A nanobody against a clostridial HPr family protein

The starting design is a 124-residue nanobody that sits mainly against the strands of its target, an HPr family phosphocarrier protein from Clostridium.

Target sequence: MIQNYVKINNKTGIHAIPATMITKVAREFEARISMFKSTDYCNACVSTDILSMNLVHGDELLLVAEGYDELQAIEEMKKLIESDFGI

Starting nanobody: QVQLQESGGGLVQAGGSLRLSCATSTHLSSLIFVAWFRQAPGKEREFVAVLFPETGYTDYANSVKNRFTISRDNAKNTVYLQMNSLKPEDTAVYYCAALLPEDIYSPGGTPDNWGQGTQVTVSS

The predicted pose of the binder on its target:
Amino acid sequence: MIQNYVKINNKTGIHAIPATMITKVAREFEARISMFKSTDYCNACVSTDILSMNLVHGDELLLVAEGYDELQAIEEMKKLIESDFGI
Amino acid sequence: QVQLQESGGGLVQAGGSLRLSCATSTHLSSLIFVAWFRQAPGKEREFVAVLFPETGYTDYANSVKNRFTISRDNAKNTVYLQMNSLKPEDTAVYYCAALLPEDIYSPGGTPDNWGQGTQVTVSS
Repeated sequence: MIQNYVKINNKTGIHAIPATMITKVAREFEARISMFKSTDYCNACVSTDILSMNLVHGDELLLVAEGYDELQAIEEMKKLIESDFGI
Repeated sequence: QVQLQESGGGLVQAGGSLRLSCATSTHLSSLIFVAWFRQAPGKEREFVAVLFPETGYTDYANSVKNRFTISRDNAKNTVYLQMNSLKPEDTAVYYCAALLPEDIYSPGGTPDNWGQGTQVTVSS
């Protein structure tokens, strides 16, 4: 299990398009991937879970991955989540 | 699954201090987080504090910031809540809760591992 901090840099936060992009990338890994804001959390493979977090610009999250590819999963997910999602 | 046991509750004067303990049946490093919640009579359970053992990340409810401190002793598999400058509005049953990795990916999605609670009563 590996954890790392991520920050939402996208100015419009995590709405349906970023949430869908997050789930698509998360599903490429064997590792189980989750995101935490205090005790609130979501499965990164479920877009409705991600949307329920109400993530906004400037939010800091803890990204958690567990599996044989957990290092690659954390690296790619952090890169995506901290991006502007091409928007 | 993990077993949790709270202790350290009691009656205290306003301005006083208490330290709550949450003993866990497993190593803290196997938990994603340990958190404290509280519930006053007729109110919903509310978040108090959380600790992530792997990173040492902590967070607090605004109502308890700078008065309460969450900490741990890994050798004893125990998480603590130091409560200072207590107010009558801190009166509640305090629960510890833990989240395991498997709890995230199971139906339900919320922490299912709760202690029995410990009463804290702050008199004016």

Numbering runs sequentially along each chain, without an antibody scheme. The structures and all effects on binding come from prediction, and none is measured in a laboratory.

The binder's Ile32, Phe33, Phe52, Leu99 and Ile104 gather around target Phe36. Framework residues Phe37 and Phe47 meet target Thr39, CDR2 reaches target Gln3, Tyr5, Ser38 and Leu62, and CDR3 runs past target Tyr41 to Arg32. Each mutant is built on, and compared with, the best design so far, called the incumbent.

Mutant 1. Put simply, tyrosine in place of Phe33 and isoleucine in place of Phe52 are predicted to make this binder stick much less tightly. The original rings, in CDR1 and CDR2, both rest on target Phe36, and the mutant has no reliable pose. An added hydroxyl or a lost ring could disturb that cluster, but their effects cannot be separated.

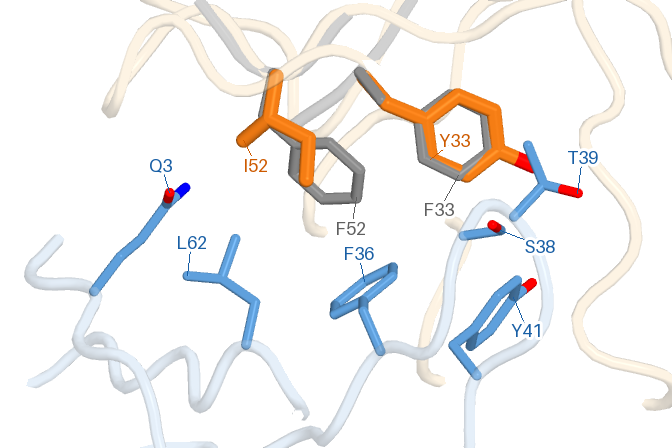
Tyr33 and Ile52, overlaid on the earlier pose near target Phe36, Thr39 and Leu62, with old side chains gray, new ones orange and target residues blue. Dashes in these pictures mark polar contacts in a single prediction; a bond that most other predictions lack is treated as absent in the text.

Mutant 2. With aspartate in place of Glu54 and alanine in place of Thr55, predicted affinity stays about where it is. Both shorter CDR2 residues still touch target Gln3 and add hydrogen bonds to it, and Ala55 keeps the contact with target Leu62. This edge seems tolerant of smaller side chains, but the incumbent stays.

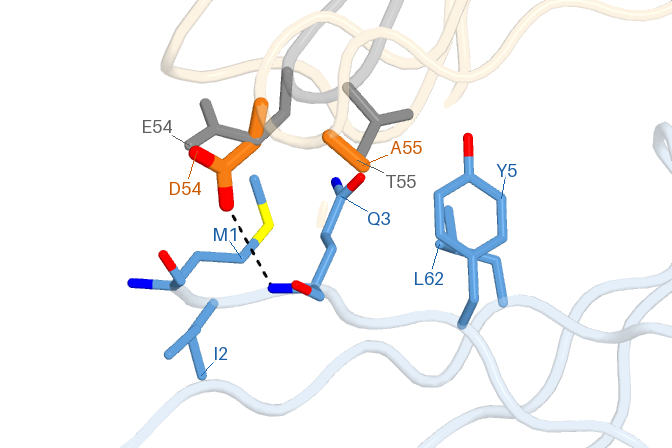
Asp54 and Ala55 beside target Gln3, Tyr5 and Leu62.

Mutant 3. Following replacement of both Phe52 and Tyr105 with arginine, predicted binding is greatly reduced. No dependable pose emerges. One charge would land by hydrophobic target Phe36 and Leu62, the other by target Arg32, which Tyr105 lies against. Either could be unfavorable.

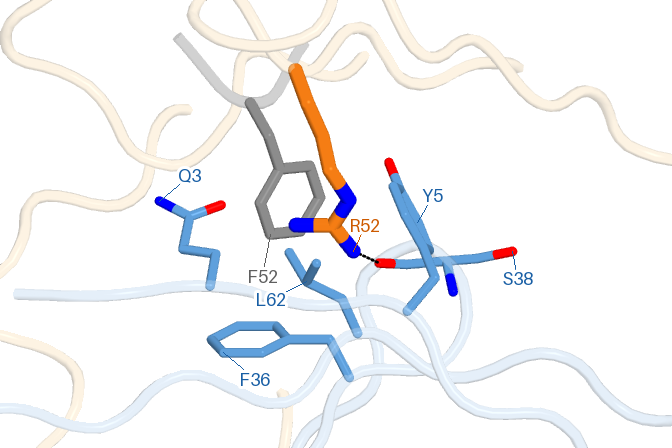
Arginine in place of Phe52, near target Phe36 and Leu62.

Mutant 4. Binding to the target, given tyrosine in place of Ala35 and of Ile104, is predicted to drop steeply. Ala35 in CDR1 only grazes target Thr39, while Ile104 in CDR3 fits against target Ser34, Phe36 and Tyr41. Crowding by either new ring is plausible, though the pose is too uncertain to show it.

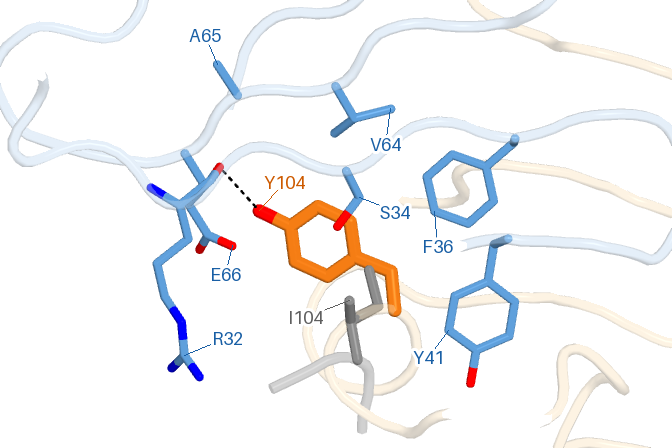
Tyrosine in place of Ile104, near target Ser34, Phe36 and Tyr41.

Mutant 5. Arginine in place of Leu99 makes the binder stick far less tightly in the prediction, leaving no reliable pose. This CDR3 leucine lies against the rings of target Phe36 and Tyr41. As the only replacement, it suggests that a long, charged side chain is a poor substitute for compact hydrophobic packing here.

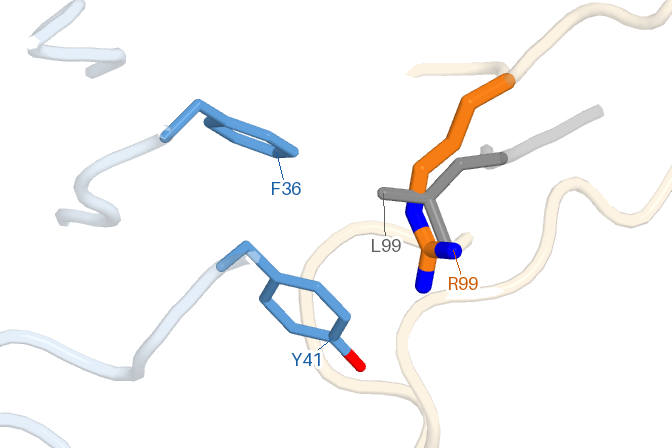
Arginine in place of Leu99, beside target Phe36 and Tyr41.

Mutant 6. With phenylalanine in place of Leu99, tyrosine in place of Asp103, valine in place of Gly109 and isoleucine in place of Thr110, affinity will probably decrease sharply. All four CDR3 positions border target Tyr41, the last three only lightly. So much added bulk may not fit, but without a trustworthy pose no single replacement can be blamed.

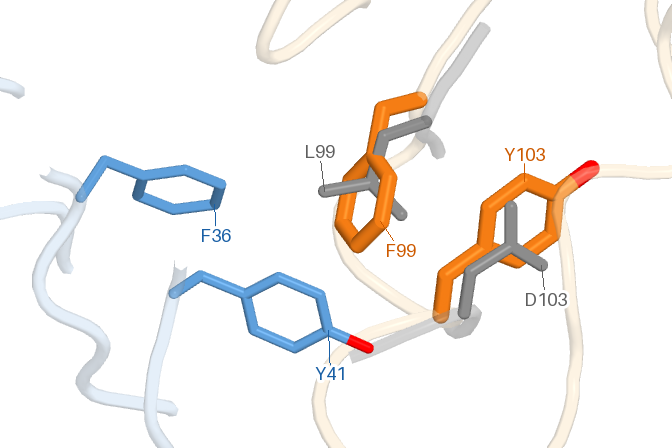
Phe99 and Tyr103 near target Phe36 and Tyr41.

Mutant 7. Following the introduction of leucine in place of Pro101 and arginine in place of Gly108, predicted binding is enhanced. Leu101 keeps proline's contact with target Met1 and also reaches target Glu66, to which binder Tyr105 now hydrogen-bonds. Where the glycine has no lasting contact, Arg108 forms a salt bridge with Asp49 on a target helix. Either CDR3 replacement may contribute, and both enter the new incumbent.

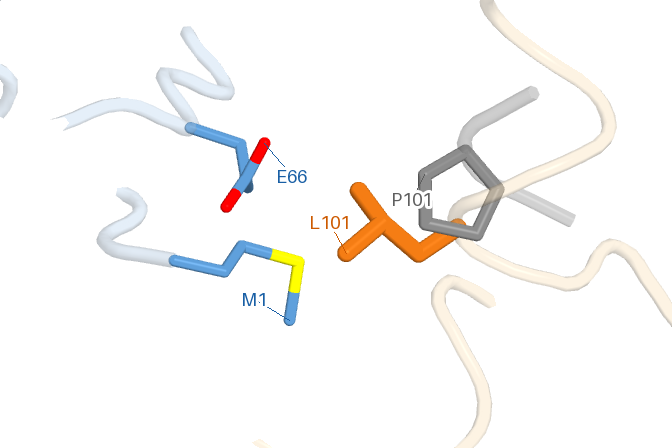
Leucine in place of Pro101, beside target Met1 and Glu66.

Mutant 8. Binding, given arginine in place of Tyr57, valine in place of Ile104, phenylalanine in place of Tyr105 and glutamine in place of Thr110, rises in the prediction. Arg57 still lies on target Tyr5 and adds a salt bridge to target Glu60. Val104 moves from target Arg32 and Tyr41 to Phe36, with a backbone hydrogen bond to target Ser34. Phe105 gives up the hydrogen bond to target Glu66 but spreads across target Met1, Arg32, Ile33, Ser34, Val64, Ala65 and Glu66. Gln110 merely brushes target Tyr41, and binder Phe52 leaves target Phe36 for Ser38. The broader packing and new charge pair are plausible causes, and all four replacements are carried forward.

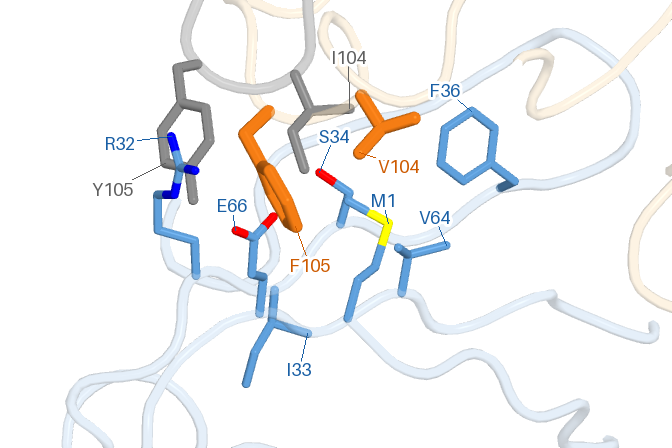
Val104 and Phe105 among target Met1, Arg32, Ser34, Phe36, Val64 and Glu66.

Mutant 9. Put simply, threonine in place of Phe33 is expected to make the binder stick much less tightly. The ring spans target Phe36 and Thr39, and without it no convincing pose forms. A small polar side chain probably cannot fill that space, and this time the loss belongs to position 33 alone.

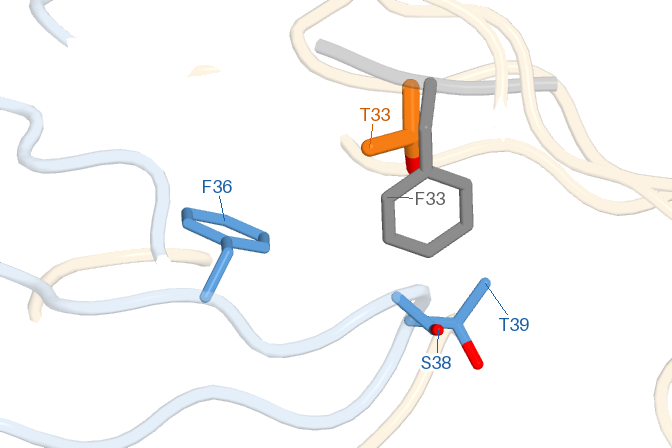
Threonine in place of Phe33, near target Phe36, Ser38 and Thr39.

Mutant 10. With phenylalanine in place of both Ile32 and Pro111, affinity will probably increase. Phe32 retains isoleucine's contacts with target Phe36 and Leu62 and extends to Val64, apparently covering more of this hydrophobic patch. Phe111 in CDR3 skims target Thr39, as proline does, and also Tyr41. In CDR2, Glu54 gains a hydrogen bond to target Gln3 while Thr55 loses its hold on target Tyr5. Both rings join the incumbent, with the credit undivided.

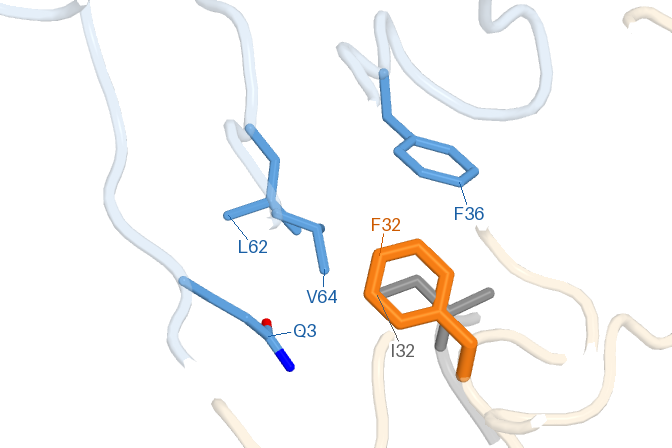
Phenylalanine in place of Ile32, beside target Phe36, Leu62 and Val64.

Mutant 11. Following the introduction of isoleucine in place of Arg57 and methionine in place of Phe105, predicted binding is greatly reduced. Ile57 still meets target Tyr5 but cannot pair with target Glu60. Met105 covers less than the ring, losing target Met1, Ile33 and Glu66. Binder Arg108 also loses a salt bridge, by now made with target Asp40, and its contact with target Asp49. Any of these losses may matter.

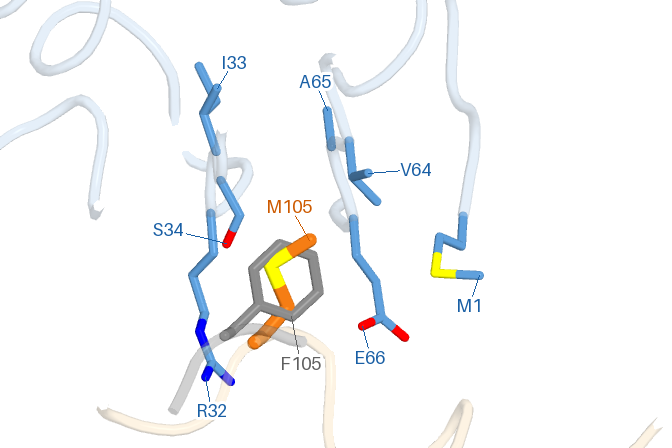
Methionine in place of Phe105, among target Arg32, Ser34, Val64 and Ala65.

Mutant 12. Binding, given asparagine in place of Asp59 and tryptophan in place of Phe105, is predicted to drop. Asn59 in CDR2 keeps the hydrogen bond to target Ser38, and Trp105 touches the same target residues as phenylalanine. The contacts do not explain the decline, and the incumbent stands.

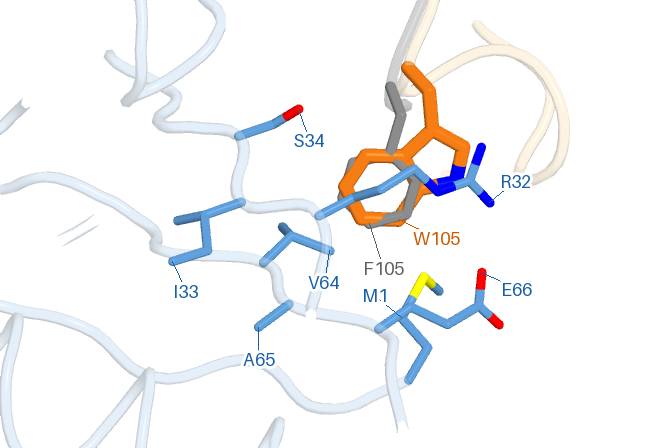
Tryptophan in place of Phe105, among target Met1, Arg32, Val64 and Glu66.

Mutant 13. Tyrosine in place of Phe105 and asparagine in place of Arg108 make the binder stick far less tightly in the prediction, with no credible pose. Arg108 pairs with target Asp40, hydrogen-bonds to the backbone of target Tyr41 and lies along target Cys42, Asp49 and Ser52. Asparagine lacks both its charge and its reach. Earlier designs hold a pose with Tyr105, but also without Arg108, so neither replacement is clearly responsible.

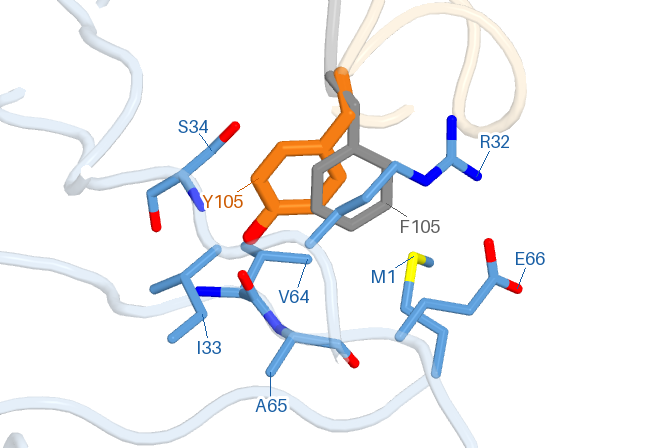
Tyr105 overlaid on the earlier pose, near target Arg32, Ser34, Val64 and Glu66.

Mutant 14. With asparagine in place of Gly109, affinity will probably increase. The glycine hardly meets target Tyr41, whereas Asn109 hydrogen-bonds to target Asp40 and to the backbone of Tyr41, including a bond between the two main chains. Binder Ser106 and Gln110 also gain hydrogen bonds to that tyrosine. This single replacement appears to fasten CDR3 along the target strand, and the mutant becomes the incumbent.

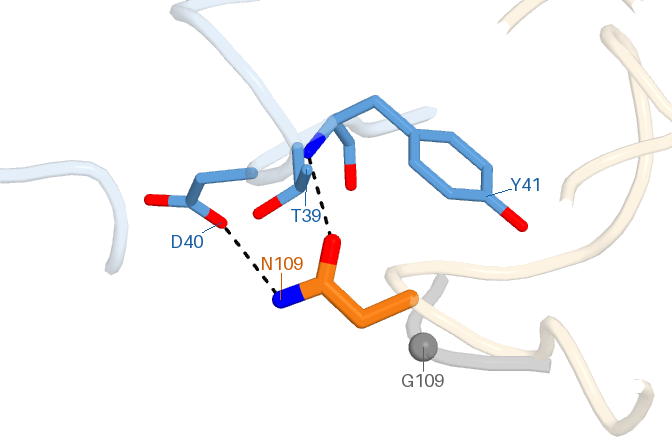
Asparagine in place of Gly109, beside target Thr39, Asp40 and Tyr41.

Mutant 15. Following the introduction of arginine in place of Phe32 and of Leu99, asparagine in place of Asp59 and tyrosine in place of Phe111, predicted binding is much reduced. No reliable pose remains. The replaced residues serve target Phe36, Ser38 and Tyr41, among others. Arg99 is harmful alone in mutant 5, making it a likely cause, and Arg32 would bring a second charge to the same hydrophobic patch.

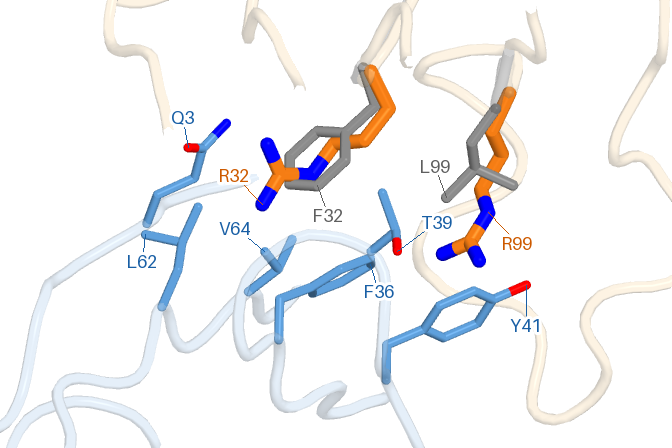
Arg32 and Arg99 overlaid on the earlier pose, near target Phe36, Tyr41, Leu62 and Val64.

Mutant 16. Binding, given lysine in place of Thr55, isoleucine in place of Val104, glycine in place of Ser106 and tyrosine in place of Phe111, stays roughly level in the prediction. Ile104 adds a contact with target Val64, and Tyr111 rests on target Thr39 as well as Tyr41. Against that, Gly106 loses the hydrogen bond to target Tyr41, Lys55 finds no steady partner, and binder Phe105 leaves target Met1. These shifts may cancel or may each be minor, and none is adopted.

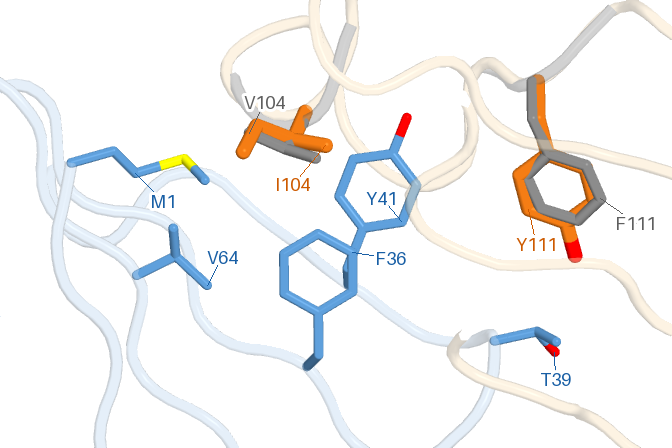
Ile104 and Tyr111 near target Phe36, Thr39, Tyr41 and Val64.

Mutant 17. Put simply, aspartate in place of Phe105 is predicted to make the binder stick far less tightly. The pose becomes unreliable. A short carboxylate cannot cover the ring's broad footprint and would sit near target Glu66, so lost packing and charge repulsion are both plausible.

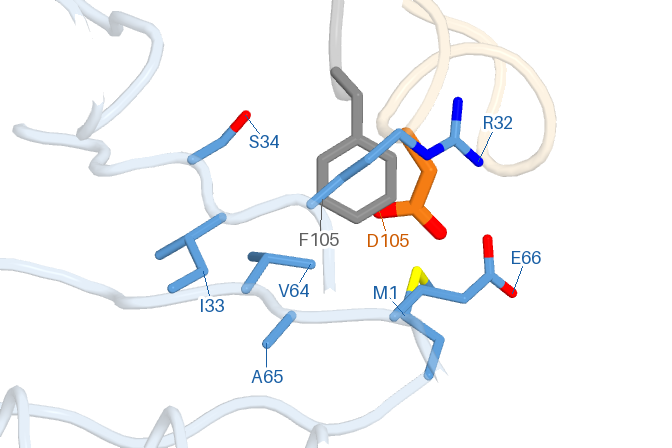
Asp105 overlaid on the earlier pose, near target Met1, Arg32, Val64 and Glu66.

The best design overall is mutant 14, which has a confidently modelled interface and is predicted to bind far better than the start. It carries Phe32, Arg57, Leu101, Val104, Phe105, Arg108, Asn109, Gln110 and Phe111.

Final nanobody: QVQLQESGGGLVQAGGSLRLSCATSTHLSSLFFVAWFRQAPGKEREFVAVLFPETGRTDYANSVKNRFTISRDNAKNTVYLQMNSLKPEDTAVYYCAALLLEDVFSPRNQFDNWGQGTQVTVSS

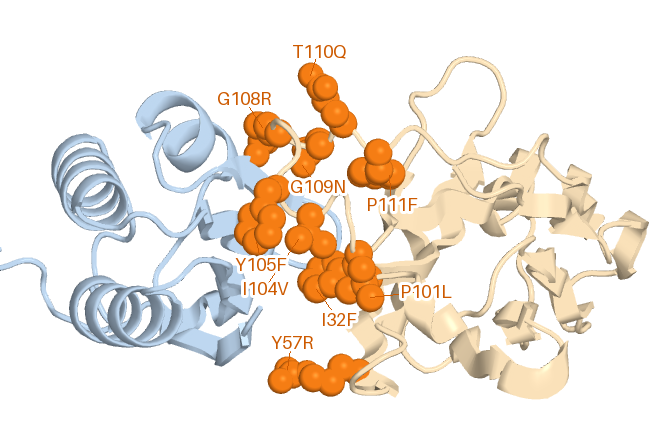
The whole final complex, with the target pale blue, the binder pale orange and side chains that differ from the start as orange spheres.

The predictions favor a hydrophobic center on target Phe36, supplied by binder Phe32, Phe33, Leu99 and valine or isoleucine at 104. They also favor phenylalanine at binder position 105, lying across the target surface from Arg32 to Glu66. Single replacements support Phe33, Leu99 and Phe105 most directly.

Around that center, they favor polar side chains matched to the target. Binder Asn109 hydrogen-bonds to target Asp40 and Tyr41, and is the one gain traced to a lone replacement. Binder Arg57 pairs with target Glu60, Arg108 pairs with target Asp40, and Asp59 hydrogen-bonds to target Ser38, although these are only ever changed alongside other residues. Binder positions 54 and 55 appear more forgiving.

The predictions argue against arginine at 99, threonine at 33 and aspartate at 105, and more tentatively against piling bulk around target Tyr41. Charge appears to suit this target where it meets an opposite charge at the rim, with the central packing left hydrophobic.